Substitutions in a minibinder against a diatom calmodulin-lysine N-methyltransferase

Target, calmodulin-lysine N-methyltransferase from Bacillariophyta (possibly a single domain): MTDEQTEPFLTIEDTPVYFAEDWSTGIGGGLWSTGSAMAKYFIEHANLVRHCIKQIKHENSHQGIKALELGSGNGLLSVCLAAAVEDAITELVVTDLDDHLELMNKTLNANRHIIRVDKSHDGNKPFSIVREHRWGEFGNEKREKFDFIFGSDVAYRDWLHAPLIESLNFYSHEESVILIGVTMHDTKPKFFQSLKENGYTYLRIPDWQMAPEFRGTTFGLFLIQKVKQ

Starting minibinder, 79 residues: MRFRRRSSFSFFFNSILTWFLLVLLKPFKFDPSFDPEEFAERFLESLKDGGGDVEGVTKEDVIEAIKEAMDDDDDFDID

Folding the sequences together gives this model.
């Protein structure tokens, strides 16, 4: 089956964005309300988001801002971010479980006009790769830090809170910015209590900043960072 | 030298506080009636409501951060 798309998911100014979808899983590989809200936030506030990401004090060993998406599904949110912020991100790692790797790779390959899938020397597009990651599991992985960590609808199950926070602990440094979109009905207050107990602080981006169709819904967008000692 | 080296807001105004500040400042960027002191008071209240622990942040720290943000030539919000 060919995964070639004739029409984009959306166009950011003159830049079309494509995605791979697996309709056989229903909405699993397609668009989700939380992911769409977060993608539209990146697009509608691109200048603000770009500015704020550029201000992150990245690790000295990084060539610029390294970003990580947790629980990506199909990779669309990462491509939307890359399109919105352009060269503000130099490296982008897109992660989910092994049964989503092919889907994420198809999405990245459909958008080589936005991101680089080879570590080549041909411009300022972010180098973007897909990796398997199960939250809380690290194996013999080298301790790698990311300056910007994001995810959509990643805190909806209570038993996933601890593994998610373990991944945040593992991948963040003192200056990392974490941005997480949640469905407020599914994400219980104890998730935010667990964040505080693990040394994080958080701030909710105001509802009026969301695209009009998501205002007054259960969607919430949260900035998260380690508390400095 | 002292005032330059002892800017506590640079340690306190981390990336999420700066992001949050810029979001809240957005409606007032070109408002001639904007009152930085009143805004700073409301900003501190919003941090408490947002779940952040802002121990050590003074109103003066916020006012200084507002001045820096308003003087920035980077047009972060003409979308």
């Amino acid at each position: 089956m060919t995964d070639e798309q004739t029409e984009p998911f959306l166009t950011i100014e003159d830049t079309p964005v494509y995605f791979a979808e697996d309709w056989s899983t229903g909405i699993g590989g397609g668009l989700w309300s939380t992911g769409s809200a977060m993608a539209k936030y990146f697009i509608e506030h691109a200048n603000l988001v770009r500015h704020c990401i550029k201000q992150i004090k990245h690790e000295n060993s990084h060539q610029g801002i390294k970003a990580l998406e947790l629980g990506s599904g199909n990779g669309l949110l990462s491509v939307c971010l890359a399109a919105a912020v352009e060269d503000a991100i130099t490296e982008l790692v897109v992660t989910d479980l092994d049964d989503h790797l092919e889907l994420m790779n198809k999405t990245l390959n459909a958008n080589r006009h936005i991101i680089r899938v080879d570590k080549s020397h041909d411009g300022n597009k972010p180098f973007s790769i897909v990796r398997e990651h199960r939250w809380g599991e690290f194996g013999n992985e080298k301790r790698e830090k990311f300056d910007f960590i994001f995810g959509s609808d990643v805190a909806y199950r209570d038993w996933l809170h601890a593994p998610l926070i373990e991944s945040l602990n593992f991948y963040s440094h003192e200056e990392s910015v974490i941005l997480i979109g949640v469905t407020m009905h599914d994400t219980k207050p104890k998730f935010f209590q667990s964040l505080k107990e693990n040394g994080y602080t958080y701030l909710r981006i105001p509802d009026w900043q969301m695209a009009p169709e998501f205002r007054g819904t259960t969607f919430g967008l949260f900035l998260i960072q380690k508390v400095k000692q | 030298m002292r005032f330059r080296r002892r800017s506590s807001f640079s340690f306190f105004f981390n990336s999420i506080l700066t992001w949050f500040l810029l979001v809240l400042l957005k409606p007032f960027k070109f408002d001639p009636s904007f009152d930085p002191e009143e805004f700073a008071e409301r900003f501190l209240e919003s941090l408490k409501d947002g779940g952040g622990d802002v121990e050590g942040v003074t109103k003066e720290d916020v006012i200084e951060a507002i001045k820096e943000a308003m003087d920035d030539d980077d047009d972060f919000d003409i979308d």

The target's site combined a helical side, including Tyr41, Leu48, Val49 and Cys52, with strands bearing Val177, Leu203, Leu223 and Gln225. Nearby lay its Pro206, Trp208 and Gln209. The starting binder laid its second helix across this largely nonpolar surface, with Ile16 on the strands and Trp19 reaching between strands and helix to hydrogen-bond with target Tyr41. All structures and binding effects described here were computed, not measured. Each step was compared with the baseline, the best design up to that point.

1. F11E/I16L/K26F/I78P was predicted to weaken binding. Binder Ile16 had packed against a broad patch of the target's strands, and leucine kept Leu203, Leu223, Ile224 and Gln225 but lost Val177 and Thr201. Replacing binder Lys26 removed a hydrogen bond to target His45, and the phenylalanine only grazed target Gln209. Positions 11 and 78 had little contact either way. A poorer fit at 16 or the lost hydrogen bond may have been responsible, and the starting design remained the baseline.

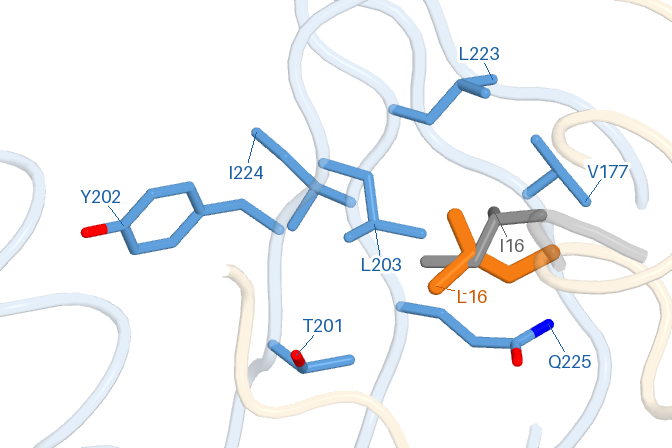
I16L near target Val177, Thr201, Leu203 and Leu223, with the old side chain gray, the new one orange and target residues blue. In every panel, a dashed line is a polar contact in that particular model; only those that persist from model to model count as bonds in the text.

2. G50Y made the design more likely to bind, by the model. Gly50, in the binder's third helix, had only brushed target Tyr202, Leu203 and Arg204. Tyrosine packed against target Thr201, Tyr202 and Leu203, and its backbone hydrogen-bonded to Thr201. The ring probably covered strand surface that glycine, lacking a side chain, could not. Binder Leu47 lost its packing on target Leu203, while binder Trp19 and Val23 gained target Leu48. This variant became the baseline.

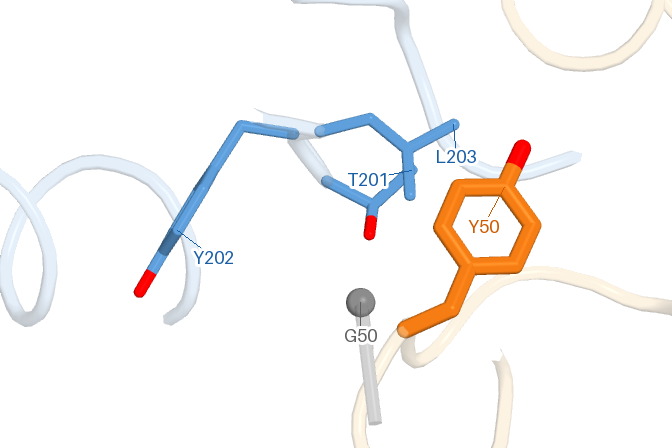
G50Y beside target Thr201, Tyr202 and Leu203, with the old binder laid onto the new pose.

3. V23I left predicted binding about the same. In the binder's second helix, the longer isoleucine kept target Pro206 and Gln209 and reached Ile205 and Trp208. However, both this residue and binder Trp19 lost target Leu48. One nonpolar contact seemed to have been traded for another, and the substitution was not kept at this step.

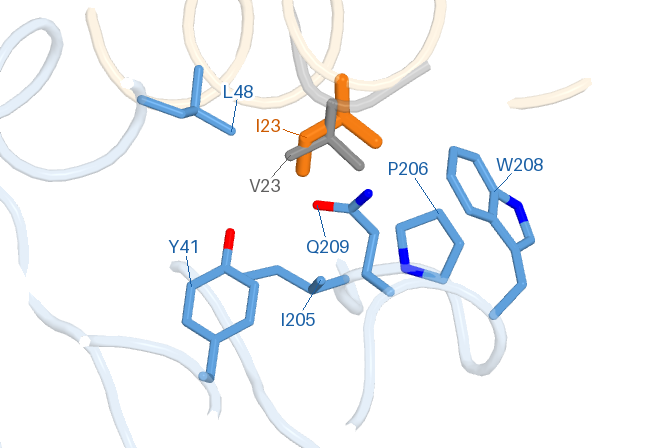
V23I among target Leu48, Ile205, Pro206, Trp208 and Gln209.

4. R6Q/S15N/V23I/L24F was predicted to strengthen binding. Binder Ser15 had only skimmed the target, whereas asparagine, whose amide can donate and accept hydrogen bonds, bonded to target Glu175, including its backbone. It also packed on target Val177 and bonded through its own backbone to target Gln225. Binder Phe24 rested on target Pro206 and Trp208, which leucine had scarcely reached, and binder Gln6 gained contact with target Lys57. Ile23 behaved as in step 3. Elsewhere, binder Tyr50 shifted to pack on target Pro206 and form a backbone-to-backbone hydrogen bond with Arg204. Since V23I alone had been neutral, the gain probably required at least one of the other substitutions. All four entered the baseline.

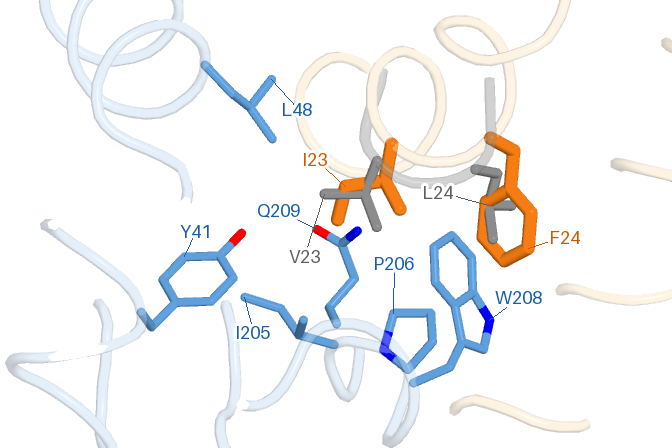
V23I and L24F near target Ile205, Pro206, Trp208 and Gln209.

5. With N14S/I78R, the modelled likelihood of binding hardly moved. The shorter serine loosened the packing that binder Asn14 had made on target Gln225. Position 78 hydrogen-bonded to target Asn47 through its backbone, which arginine could do as well as isoleucine. Binder Asp74 gained a hydrogen bond to target His51, but there was no net benefit and the baseline stood.

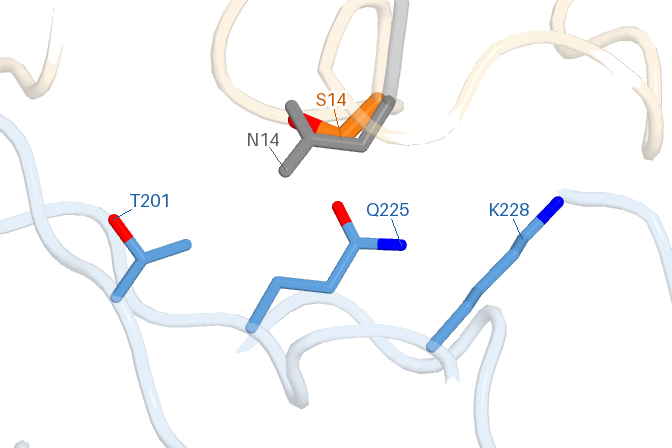
N14S near target Thr201, Gln225 and Lys228.

6. D53Q made no appreciable difference to predicted binding. Asp53, in a binder loop, had made only glancing contact with target Thr201, and glutamine found no lasting partner. The charge there appeared dispensable, and the substitution was not adopted.

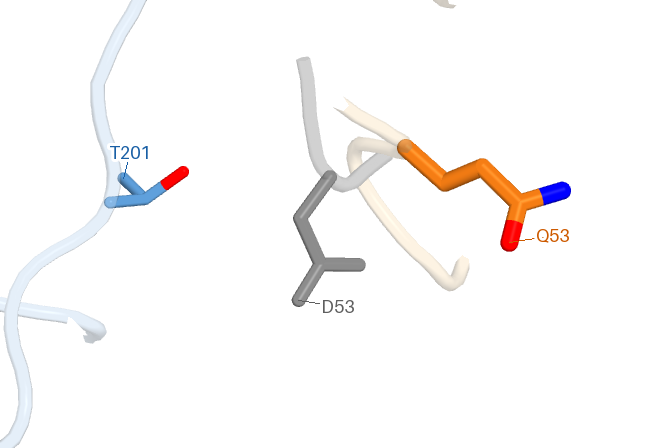
D53Q near target Thr201.

7. T18K/D79N was about as likely to bind as the baseline, by the model. Binder position 18 had no stable target contact as threonine or lysine. At the binder's C-terminus, asparagine lost the hydrogen bond from Asp79 to target Asn47. A bond at an exposed chain end competes with water and may have been worth little. Neither substitution was kept.

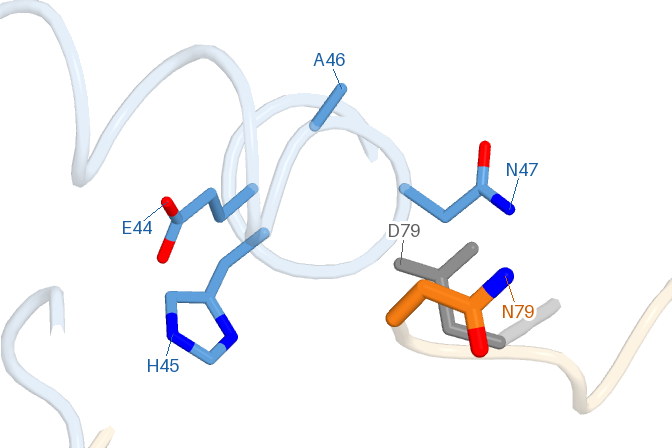
D79N near target Glu44, His45, Ala46 and Asn47.

8. D79G had essentially no predicted effect on binding. Removing the binder's last side chain again cost the hydrogen bond to target Asn47, leaving faint contact with that residue and Glu44. Because this substitution stood alone, it showed more directly that the bond was dispensable in the model. The baseline was unchanged.

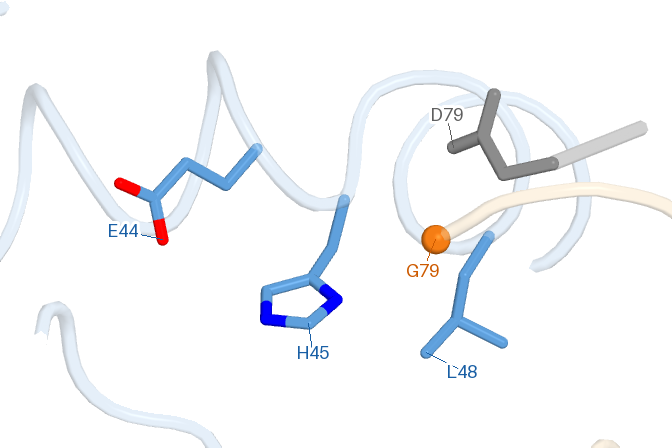
D79G near target Glu44, His45 and Leu48, with the old binder laid onto the new pose.

9. F11Y/L22E/L47F/I78V was predicted to weaken binding greatly. The model could not place the variant on the target with confidence, so its contacts could not be read. In the baseline, binder Leu22 had packed on target Leu48, while binder Phe11 and Leu47 were marginal and Ile78 bonded through its backbone. Putting a charged glutamate against a nonpolar leucine was a plausible cause, although the other substitutions could not be excluded. The variant was discarded.

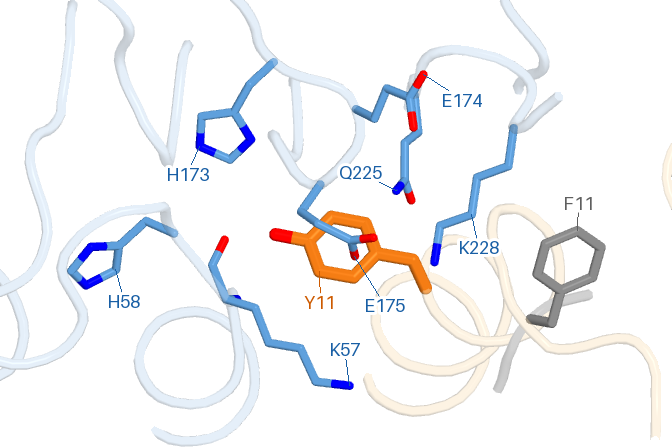
F11Y near target Lys57, Glu175, Gln225 and Lys228, with the variant laid onto the earlier design's pose.

10. By the model, I16L/W19F/Y50L/F76Q was far less likely to bind. Phenylalanine lacks the ring NH of tryptophan, and binder position 19 lost its hydrogen bond to target Tyr41. It also lost packing on target Val49 and Phe148, although it picked up Ile53 and Ile56. Leucine at binder position 16 lost target Val177, as in step 1, along with Tyr202. Binder Leu50 kept neither the packing on target Pro206 nor the backbone bond to Arg204, while position 76 had little contact to lose. Several central interactions were disturbed together, so blame could not be apportioned. The baseline was retained.

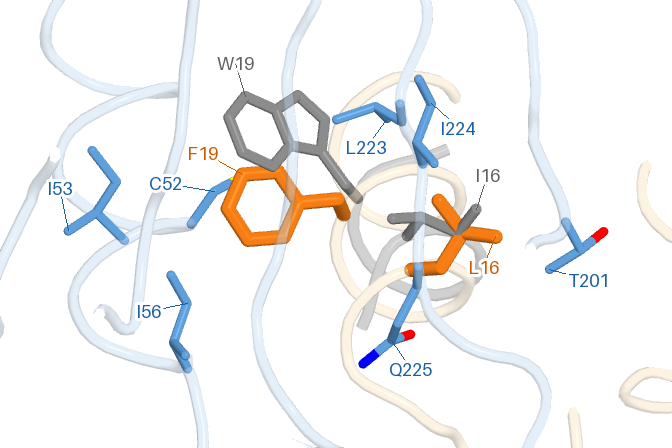
I16L and W19F near target Cys52, Ile53, Ile56, Leu223 and Gln225.

11. V54S/D74E was predicted to strengthen binding. Both positions lay in binder loops, and neither held a stable contact with the target before or after, so the contacts did not explain the gain. An effect on the binder's own conformation was possible but unproven. The pair was carried into the baseline.

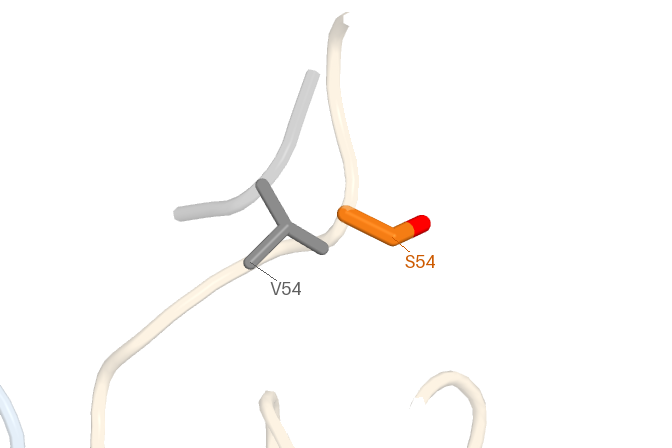
V54S, with no target residue close enough to be drawn.

12. L22F lowered the modelled likelihood of binding. The ring kept the packing of binder Leu22 on target Leu48 and added His51 and Cys52, but binder Trp19 lost Leu48. The extra bulk may have disturbed the seating of the second helix, since the Trp19 contact also vanished in neutral variants and could hardly explain the result alone. Leucine was retained.

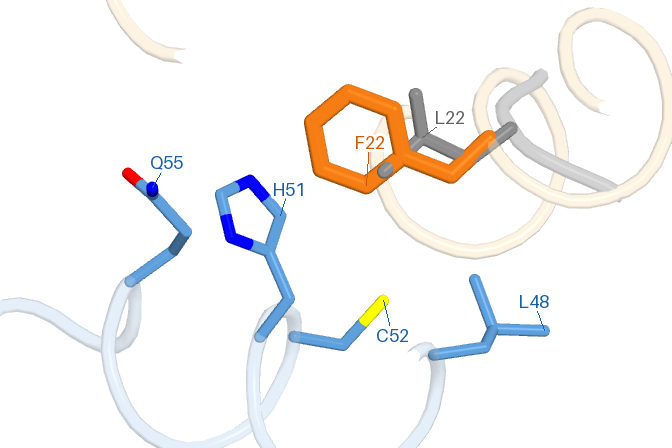
L22F against target Leu48, His51, Cys52 and Gln55.

13. Weaker binding was predicted for Y50G/G51D/F76Y/D77A. Binder position 50 lost its hold on the target. The new Asp51 took over the backbone bond to target Arg204 and added a salt bridge with it, in place of the backbone bond from Gly51 to target Lys196. In the binder's tail, Tyr76 packed on target Leu48 and His51, while Ala77 lost a backbone bond to Asn47. The new contacts apparently failed to make up for the losses, of which Tyr50 was the leading suspect given step 2. The baseline stood.

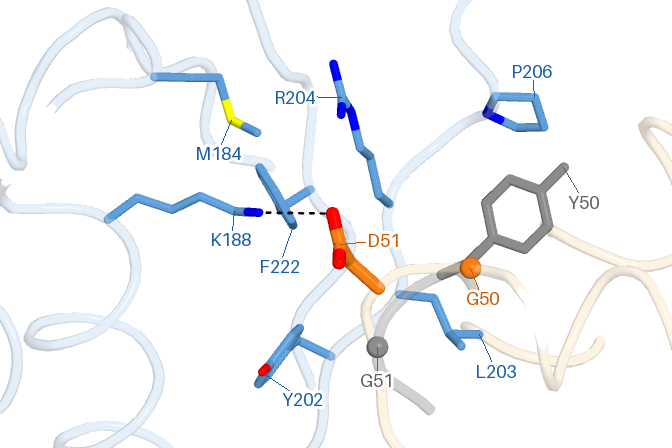
G51D and Y50G near target Tyr202, Leu203, Arg204 and Pro206.

14. L17V/Y50V was less likely to bind, by the model. Binder position 17 only grazed target Leu203 with either side chain. Valine at 50 lost the packing on target Pro206 and the backbone bond to Arg204, and binder Ile16 and Ile23 lost target Val177 and Pro206, respectively. Valine was probably too short to replace the tyrosine ring, though L17V may also have contributed. Neither substitution was kept.

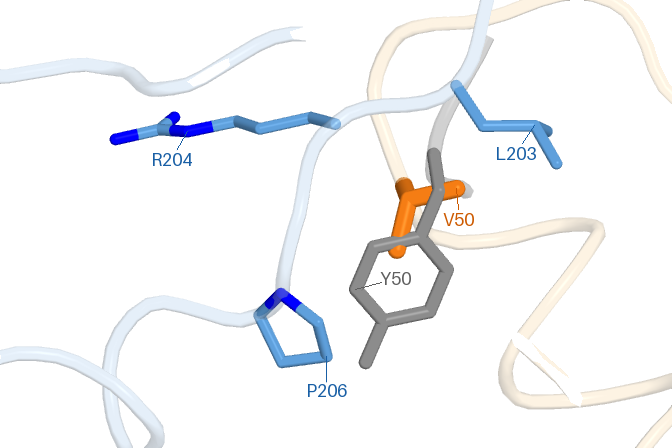
Y50V near target Leu203, Arg204 and Pro206.

15. L17E was predicted to weaken binding. Glutamate, like leucine, made only slight contact with target Leu203, so direct contacts explained little. A charge beside the nonpolar interface may have been unfavorable, or leucine may have supported the binder's own packing. Leu17 stayed in the baseline.

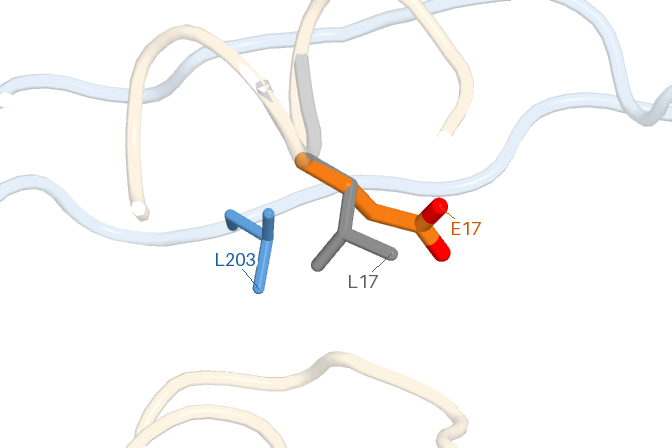
L17E beside target Leu203.

16. E68N left the predicted strength of binding much as it was. This position, in the binder's fourth helix, had no lasting target contact in either form, consistent with its indifference to losing a charge. The substitution was not adopted.

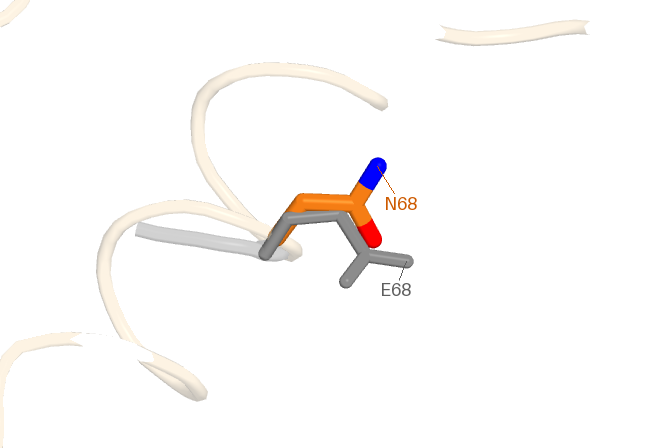
E68N, with no target residue close enough to be drawn.

17. I78L/D79N was neither clearly more nor less likely to bind, by the model. Binder position 78 brushed target Asn47 as either isomer, and Asn79 lay loosely along target Glu44 to Leu48. Binder Phe76 gained packing on target His51, but rearranging the tail again brought no advantage, and the baseline was kept.

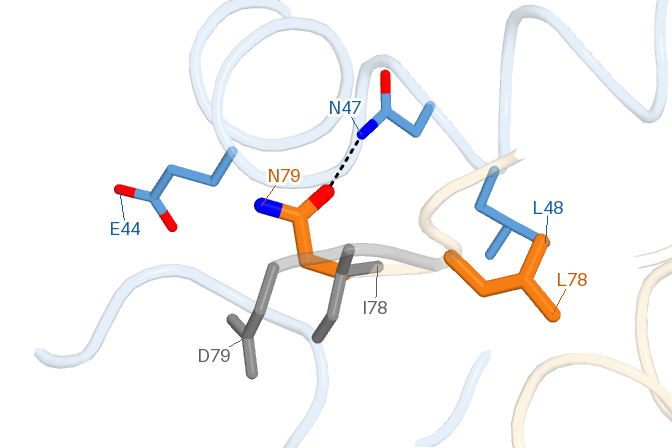
D79N and I78L near target Glu44, Asn47 and Leu48, with the old binder laid onto the new pose.

18. Predicted binding was about unchanged by T18K/I78L. Binder Lys18 again found no target partner, and Leu78 gave up the faint contact that isoleucine had made with target Asn47. Binder Trp19 lost target Leu48 without evident cost. Neither substitution was carried forward.

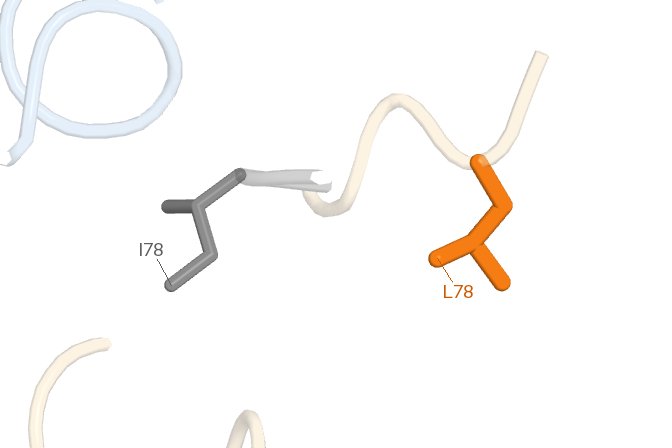
I78L, with the old binder laid onto the new pose and no target residue close enough to be drawn.

The best design was the baseline from step 11, carrying R6Q/S15N/V23I/L24F/G50Y/V54S/D74E. It was predicted to bind far better than the starting design, and its interface was modelled with confidence.

Final sequence: MRFRRQSSFSFFFNNILTWFLLIFLKPFKFDPSFDPEEFAERFLESLKDYGGDSEGVTKEDVIEAIKEAMDDDEDFDID

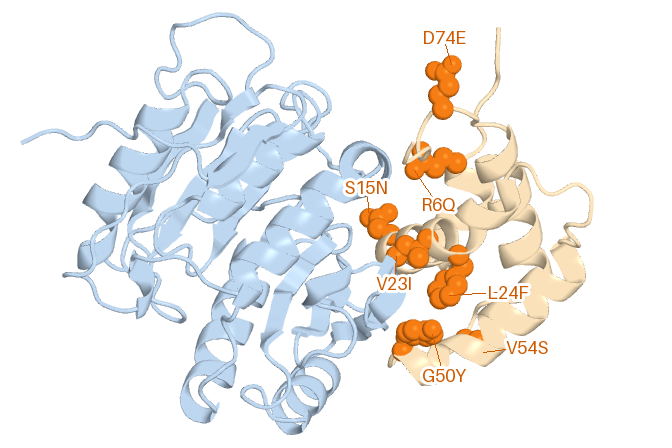
The final complex, with the target pale blue, the binder pale orange and side chains that differ from the start shown as orange spheres.

The predictions favored a nonpolar helical face with well-placed hydrogen bonds. At its center were binder Ile16, spread over the target's strands from Val177 to Leu203 and Leu223, and Trp19, which combined a large ring with a bond to target Tyr41. Neither was tested alone, but every variant replacing them fared worse. Binder Phe20, never varied, covered target Leu203 and Pro206. Position 22 favored a medium-sized aliphatic side chain against target Leu48, and position 23 accepted valine or isoleucine. Asn15 at target Glu175 and Phe24 at target Pro206 and Trp208 arrived together in an improved design. The clearest single gain came from tyrosine at binder position 50, beside the target's Thr201 to Pro206 stretch.

The predictions argued against glutamate at binder position 17 and phenylalanine at 22 and, less directly, against a charge at 22 or a smaller residue at 19 or 50. Binder positions 14, 18, 53, 68, 78 and 79 tolerated change, and added contacts from the tail brought no predicted gain.